# Nanobody design against a Ceratobasidium ABM domain

The target, an ABM domain-containing protein from Ceratobasidium sp. AG-Ba: MDTNLENLKGKIILHGHITAKEGQAERLQGLAKDIHDYALAGNEPGCLAHKLCRNGNDFLVFEEFASVEAVKAHRESPPFQAFLSEIEGGALSTGPPQMAFYEEV

The starting nanobody (VHH): DVQLQASGGGSVQAGGSLRLSCVASQNIFPNAFFGWYRQVPGSQRERVALITDSFQFFAGSVEGRFTISRDNAKNSIYLQMNNLKPEDSAVYYCRAIINDNYWGQGTQVTVSS

Computed backbone of the complex, before any changes:
Amino acid sequence: MDTNLENLKGKIILHGHITAKEGQAERLQGLAKDIHDYALAGNEPGCLAHKLCRNGNDFLVFEEFASVEAVKAHRESPPFQAFLSEIEGGALSTGPPQMAFYEEV
Amino acid sequence: DVQLQASGGGSVQAGGSLRLSCVASQNIFPNAFFGWYRQVPGSQRERVALITDSFQFFAGSVEGRFTISRDNAKNSIYLQMNNLKPEDSAVYYCRAIINDNYWGQGTQVTVSS
Repeated sequence: MDTNLENLKGKIILHGHITAKEGQAERLQGLAKDIHDYALAGNEPGCLAHKLCRNGNDFLVFEEFASVEAVKAHRESPPFQAFLSEIEGGALSTGPPQMAFYEEV
Repeated sequence: DVQLQASGGGSVQAGGSLRLSCVASQNIFPNAFFGWYRQVPGSQRERVALITDSFQFFAGSVEGRFTISRDNAKNSIYLQMNNLKPEDSAVYYCRAIINDNYWGQGTQVTVSS
């Protein structure tokens, strides 16, 4: 992940998934939606697409960024930091988000 | 139960480098956050860097100067701190998050002008 992100040129495609603990899916959805809404409200011009999806306790995000710098800006956003703090608390999800990065071909 | 041992702190002049190490008593990847946090007396702990098997995060104040890495064979996480500034002086703590939170003892980093 870390070395692969820096090697990608141009538009960055990523997906991530995370599983909420039992009874926590609505809370996780709310936090994830805050990230989604912030990014698409014009706060992150480098965020070209952001799809937040749910099946039960499982969440998928599909994201498109103009550059590596846009990915870094997304991760520094206030709602992303709030999400990280909740995940770090240990009560929200079964583990950290699992992410993969690609170039569009 | 996971025990963490942090080390590598010390005193350096501004512009210098230090490498912090955190050794876990058992292998906890891939299902854990590992992170470094720092605290100045009178302040709350600040998240400095996180690493998982697929994700890294850095606080904006250290972006480009600090890197985080892991050695799964040694159950170790490292924080390489370059171009240190007096503002980086703090006690640094490593943390592992799985189902519960585990903290190492702090290691002091002092950066002089």

The site covered a helical surface including target R75, Q81, L84 and E88, a loop carrying P96 and P97, and strand residues Q98 and M99. All structures and binding outcomes here were computed, not measured. Each candidate was built on and compared with the template, the best design so far. Mutations are always in the nanobody, which is numbered sequentially rather than by an antibody scheme.

## CDR2 and the target's helical surface

The first candidate was L50N+F55M. In CDR2, L50 had packed against target L84 and E88, and F55 against target R75, F80, L84 and M99. Predicted affinity decreased sharply. The complex could not be modelled reliably, perhaps because a polar amide and a flexible chain made poor cover for the hydrophobic surface around L84.

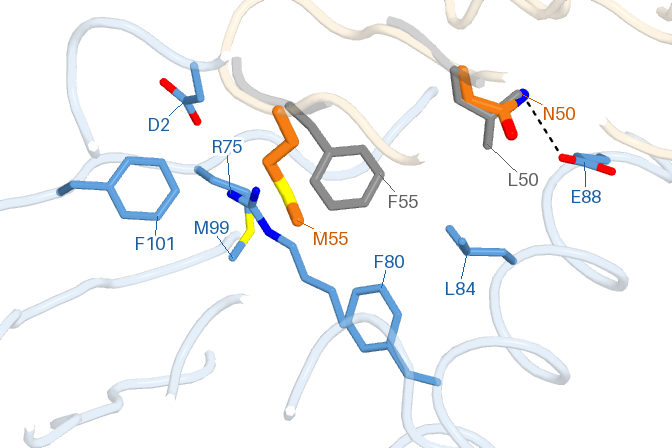
L50N+F55M near target F80, L84, E88 and M99, with old side chains gray, new ones orange and target residues blue. The close-ups each come from a single predicted structure, whose polar contacts are dashed; the text follows the consensus of the predictions, so the two can differ.

In F29S+F57V, F29 of CDR1 had made no lasting target contact, while F57 of CDR2 had rested on target L84. This candidate was predicted to bind more strongly, and it became the template. S29 stayed clear of the target and V57 packed on target R75 as well as L84. Nanobody N31 and R47 gained hydrogen bonds to target Q98 and Q81, respectively, although L50 left L84. The smaller valine may have let the surfaces settle differently.

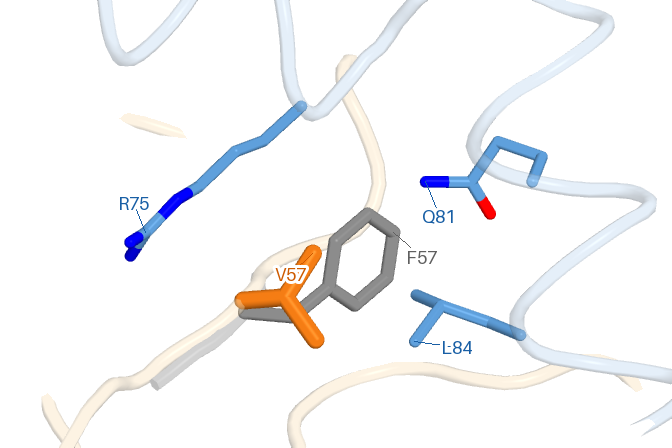
F57V with target R75, Q81 and L84.

D53H+F58K changed two peripheral residues: D53 had grazed target M1, D2 and Q98, and F58 target E76 and Q81. The pair reduced predicted binding. H53 packed on target M1 and T3, with a backbone hydrogen bond to T3, while K58 found no stable partner. The hydrogen bonds from nanobody N31 to target Q98 and from R47 to the Q81 backbone disappeared, which may have outweighed the gains.

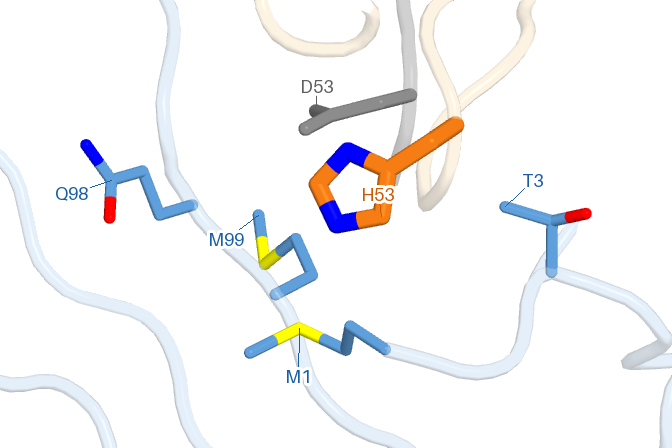
D53H with target M1, T3, Q98 and M99.

In F33L+V57Y, F33 of CDR1 had packed on target L84, I87 and P96, and V57 on target R75 and L84. Computed affinity increased, making this the template. L33 only brushed I87 and P96, but Y57 kept the valine's packing and hydrogen-bonded to target E76 and Q81. Nanobody L50 returned to L84, and D53 bonded to target Q98. Tyrosine plausibly suited this spot because its ring could cover leucine while its hydroxyl reached polar neighbours, though its contribution was not isolated.

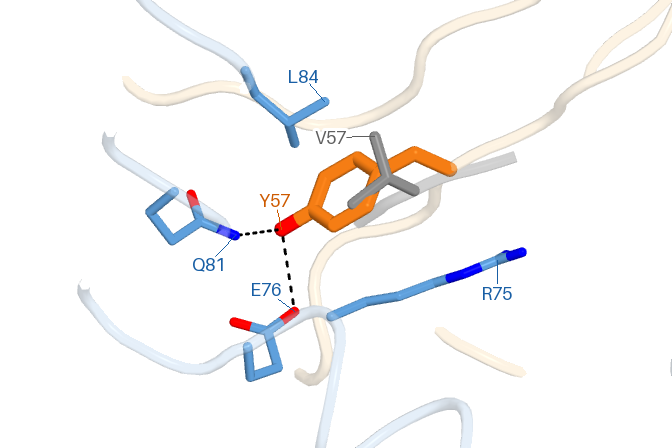
V57Y with target R75, E76, Q81 and L84.

N31S+F55Y altered N31, now in faint contact with target P96, and F55, still against target R75, F80, L84 and M99. The candidate was expected to bind far less strongly. S31 grazed P96 as before, but Y55 retained only M99. The likely cause was the added hydroxyl, which is costly to bury among hydrophobic side chains without a hydrogen-bond partner.

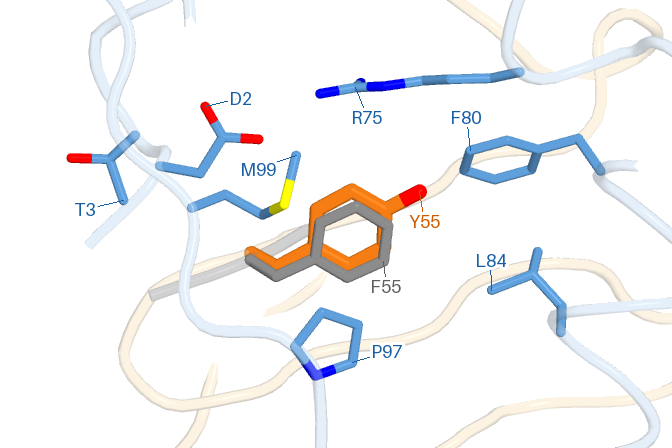
F55Y with target R75, F80, L84, P97 and M99.

F55Y+Y57E changed both aromatics on target R75 and L84, including the tyrosine that bonded to target E76 and Q81. It cut predicted binding severely, and no dependable pose emerged. Besides repeating the hydroxyl at 55, it exchanged a ring for a carboxylate that could have been unwelcome beside L84 and the acidic E76.

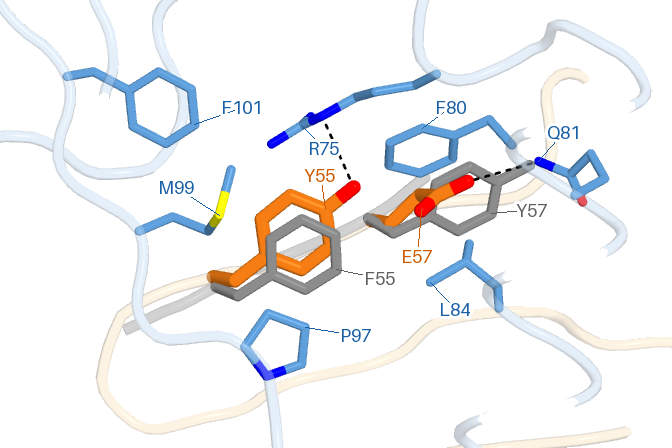
F55Y+Y57E with target R75, F80, Q81, L84 and M99.

D53Y+Y57E paired the same mutation of Y57 with replacement of D53, the hydrogen-bond partner of target Q98. Predicted affinity fell steeply, and the nanobody's placement was uncertain. Y57E was common to both poorly docked candidates, consistent with a need for uncharged packing there, but the bulky Y53 could also have contributed.

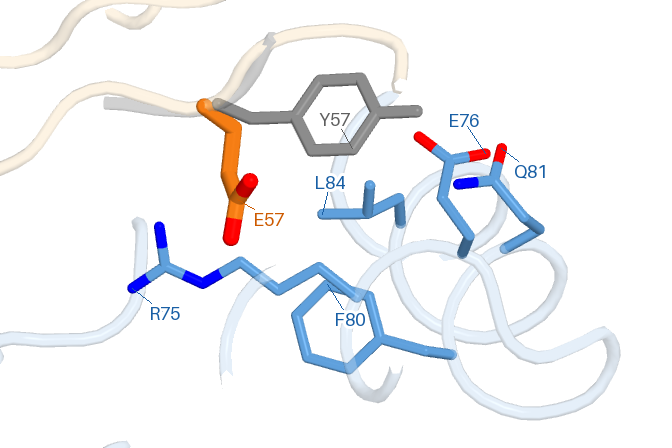
Y57E laid onto the template's pose, with target R75, E76, Q81 and L84.

## The target strand and neighbouring contacts

In S54G+I97L, S54 of CDR2 had packed on target M1 and Q98 and hydrogen-bonded to the backbone of target P97 and M99. I97 of CDR3 had rested on target E88. The candidate was predicted to bind much less strongly. Nanobody L97 kept E88 and added target G90, whereas G54 barely reached target M99 and F101, and the bond from D53 to Q98 was lost. Glycine has no hydroxyl and loosens a loop, so it probably released the hold on the strand.

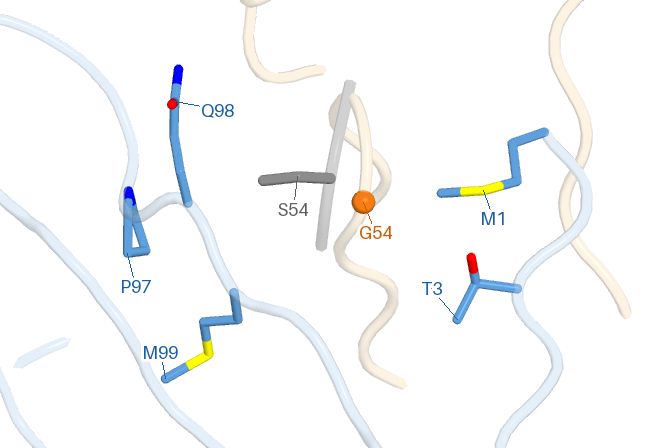
S54G with target M1, P97, Q98 and M99.

N31L+L50Q replaced N31, which had skimmed target P96, and L50, which had packed on target L84. The expected effect was a large loss of binding. With no trustworthy pose, the cause was unclear, though position 50 had again received a polar amide facing a leucine.

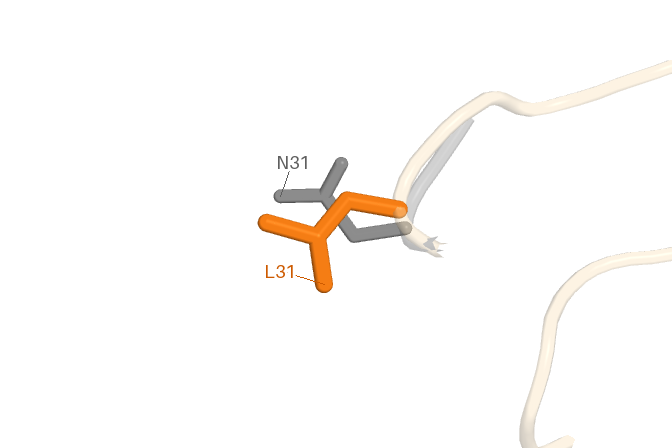
N31L laid onto the template's pose, with no target residue close enough to be drawn.

S54A+F55L removed the serine hydroxyl at the target P97–M99 backbone and the ring against target R75, F80, L84 and M99. Computed affinity decreased greatly, and no convincing complex was found. Both new residues were hydrophobic, suggesting that this turn needed something more specific: a hydrogen-bonding side chain, a flat ring or both.

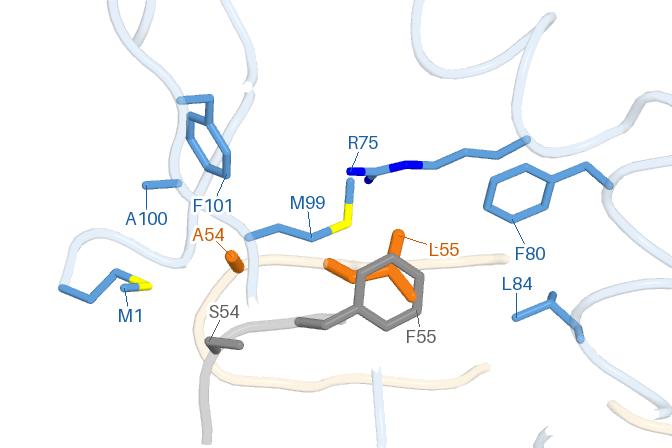
S54A+F55L with target R75, F80, L84 and M99.

## CDR3 and the surroundings of target E88

D53E+R95K preserved both charges. D53 had bonded to target Q98, and R95 of CDR3 had by now only a slight contact with target E88. The candidate was expected to bind about as strongly, and the template was kept. E53 merely brushed target T3 and Q98, K95 grazed E88, and nanobody L33 settled on target P96. The original bond to Q98 seemed dispensable.

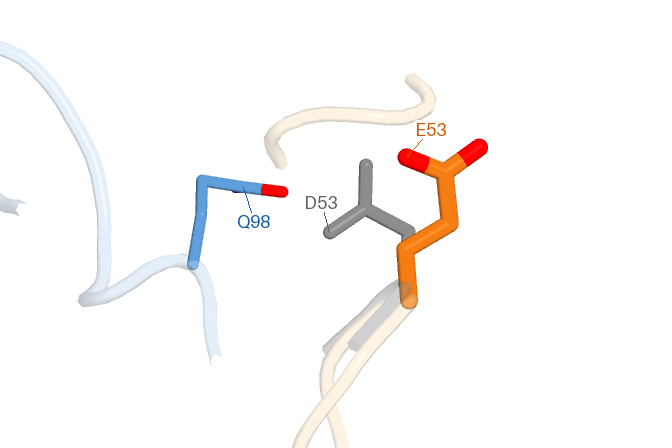
D53E with target Q98.

In L33I+N101E, L33 had lightly touched target I87 and P96, and N101 of CDR3 had hydrogen-bonded to the backbone of target E88. These mutations lowered predicted binding. I33 packed on P96, but nanobody E101 made no persistent contact. Repulsion from E88 was a plausible reason, although an effect of the branched isoleucine could not be excluded.

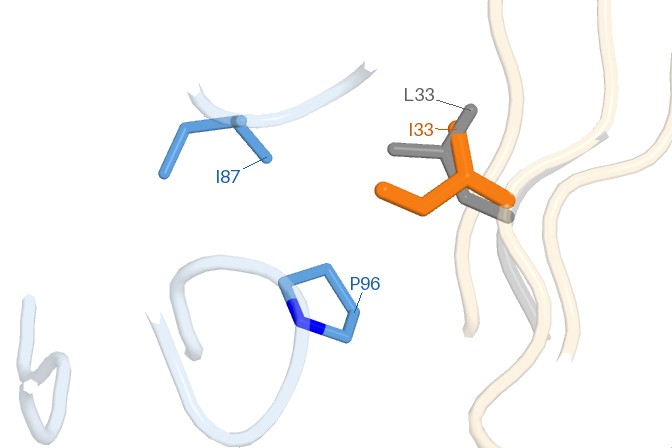
L33I with target I87 and P96.

D53E+N101V altered the side chains bonded to target Q98 and the target E88 backbone, respectively. Predicted affinity was roughly maintained, so the template stayed. E53 made a backbone-to-backbone hydrogen bond with target M1, and V101 grazed target E88 and G89. Nanobody L33 and R95 gained packing on P96 and E88, respectively. Losing the asparagine's bond appeared tolerable with an uncharged replacement.

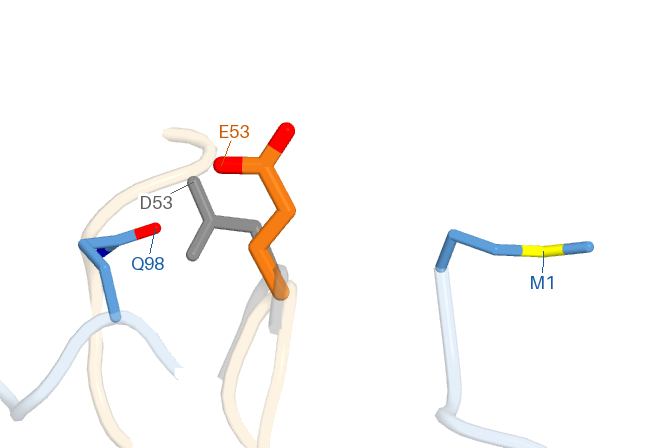
D53E with target M1 and Q98.

L50N+R95N changed the leucine on target L84 and the arginine at the edge of target E88. The candidate was predicted to bind far more weakly, and its pose could not be established. Every candidate with an amide at 50 had fared this way, pointing to a need for hydrophobic contact, though this one also removed a positive charge near E88.

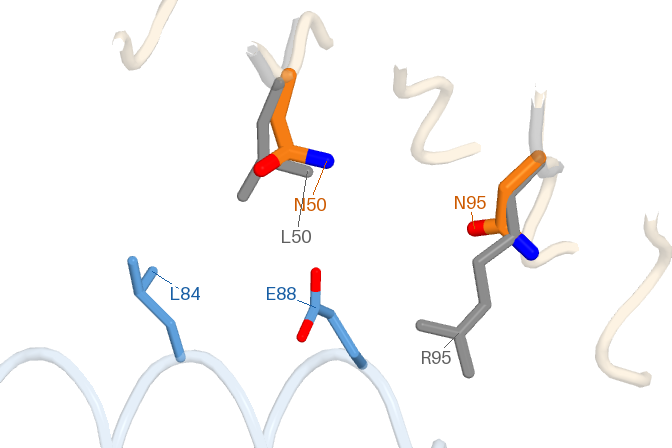
L50N+R95N laid onto the template's pose, with target L84 and E88.

I97L+N99D lay wholly in CDR3, where I97 had packed on target E88 and N99 had no regular partner. The pair boosted predicted binding and became the template. L97 reached target G90 as well as E88, and nanobody R95 packed on E88, while D99 stayed off the target. Leucine's shape may have fitted the helix end better, though an indirect effect of D99 was possible. The result also pointed to S54G as the liability in S54G+I97L.

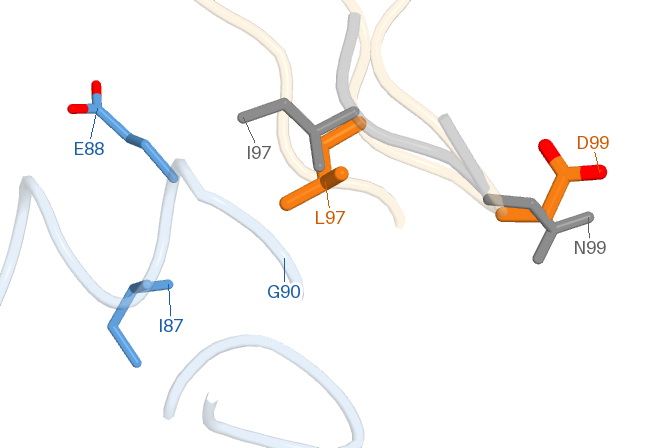
I97L+N99D with target I87, E88 and G90.

In T52A+N101I, T52 of CDR2 had packed on target P96, and N101 still bonded to the target E88 backbone. Modelled affinity increased, and both mutations were carried forward. A52 kept P96, while I101 only skimmed target E88 and G89. Nanobody S54 gave up its contacts with target P97 and Q98 but paired backbones with M99. F55 gained target P97 and L33 gained E88, while D53 lost its bond to Q98. The smaller alanine may have let CDR2 reseat on the strand, but neither mutation was tested alone.

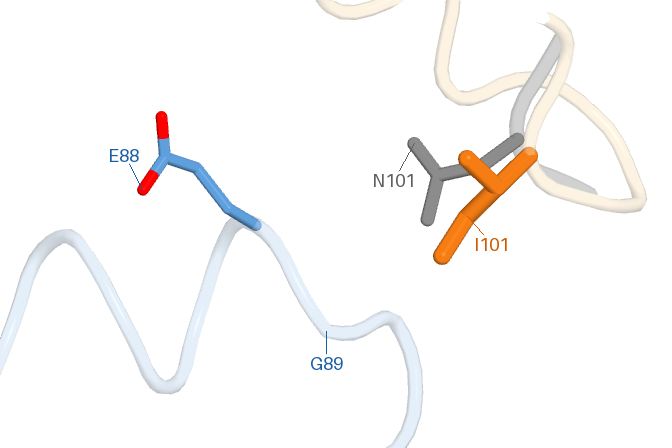
N101I with target E88 and G89.

L33A+L97A shortened two leucines: L33 had packed on target E88 and P96, and L97 on target E88 and G90. The candidate was expected to bind much less strongly. Both alanines barely reached E88. Nanobody Y37 and Y57 lost packing on target E88 and R75, respectively, and the backbone pairing of S54 with target M99 broke. The leucines had apparently filled space around E88 that helped steady the wider interface.

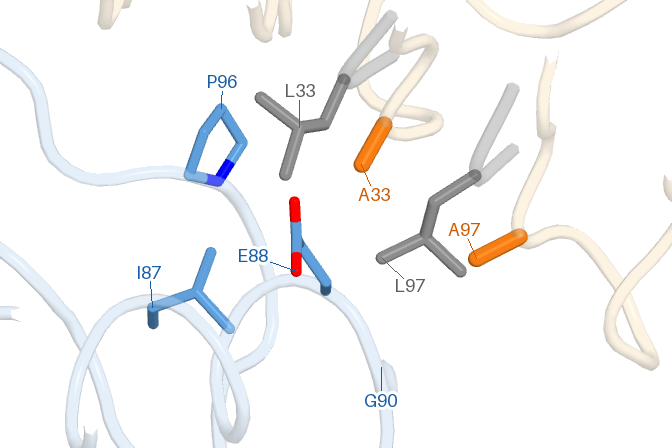
L33A+L97A with target I87, E88, G90 and P96.

## The resulting design

The best design carried F29S+F33L+T52A+F57Y+I97L+N99D+N101I. It had a confidently modelled interface and was predicted to bind far better than the starting nanobody.

Its sequence: DVQLQASGGGSVQAGGSLRLSCVASQNISPNALFGWYRQVPGSQRERVALIADSFQYFAGSVEGRFTISRDNAKNSIYLQMNNLKPEDSAVYYCRALIDDIYWGQGTQVTVSS

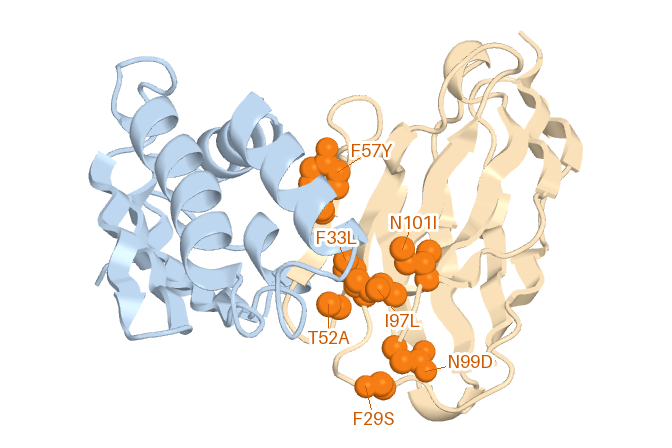
The whole final complex, with the target pale blue, the nanobody pale orange and side chains that differ from the start as orange spheres.

## What the target wanted from a binder

The predictions favored hydrophobic cover for target L84 from nanobody L50, F55 and Y57, with the tyrosine also hydrogen-bonding to target Q81. At the strand, they favored serine at 54 to bond with the target M99 backbone, and they accommodated a small alanine at 52 against target P96.

Target E88 was best served by polar partners amid nonpolar packing. Framework R47 supplied a salt bridge and Y37 a hydrogen bond, while R95 bonded to its backbone and leucines at 33 and 97 packed alongside. Framework E63 added a salt bridge to target K72. Y37, R47 and E63 were never mutated, so their importance rested on modelled contacts alone.

The predictions disfavored candidates with amides at 50, glycine or alanine at 54, methionine, leucine or tyrosine at 55, glutamate at 57 or 101, or alanines at both 33 and 97. Glutamate at 53, lysine at 95 and uncharged branched residues at 101 were tolerated. Because all mutations came in pairs, these preferences were inferences, best supported where different pairings agreed.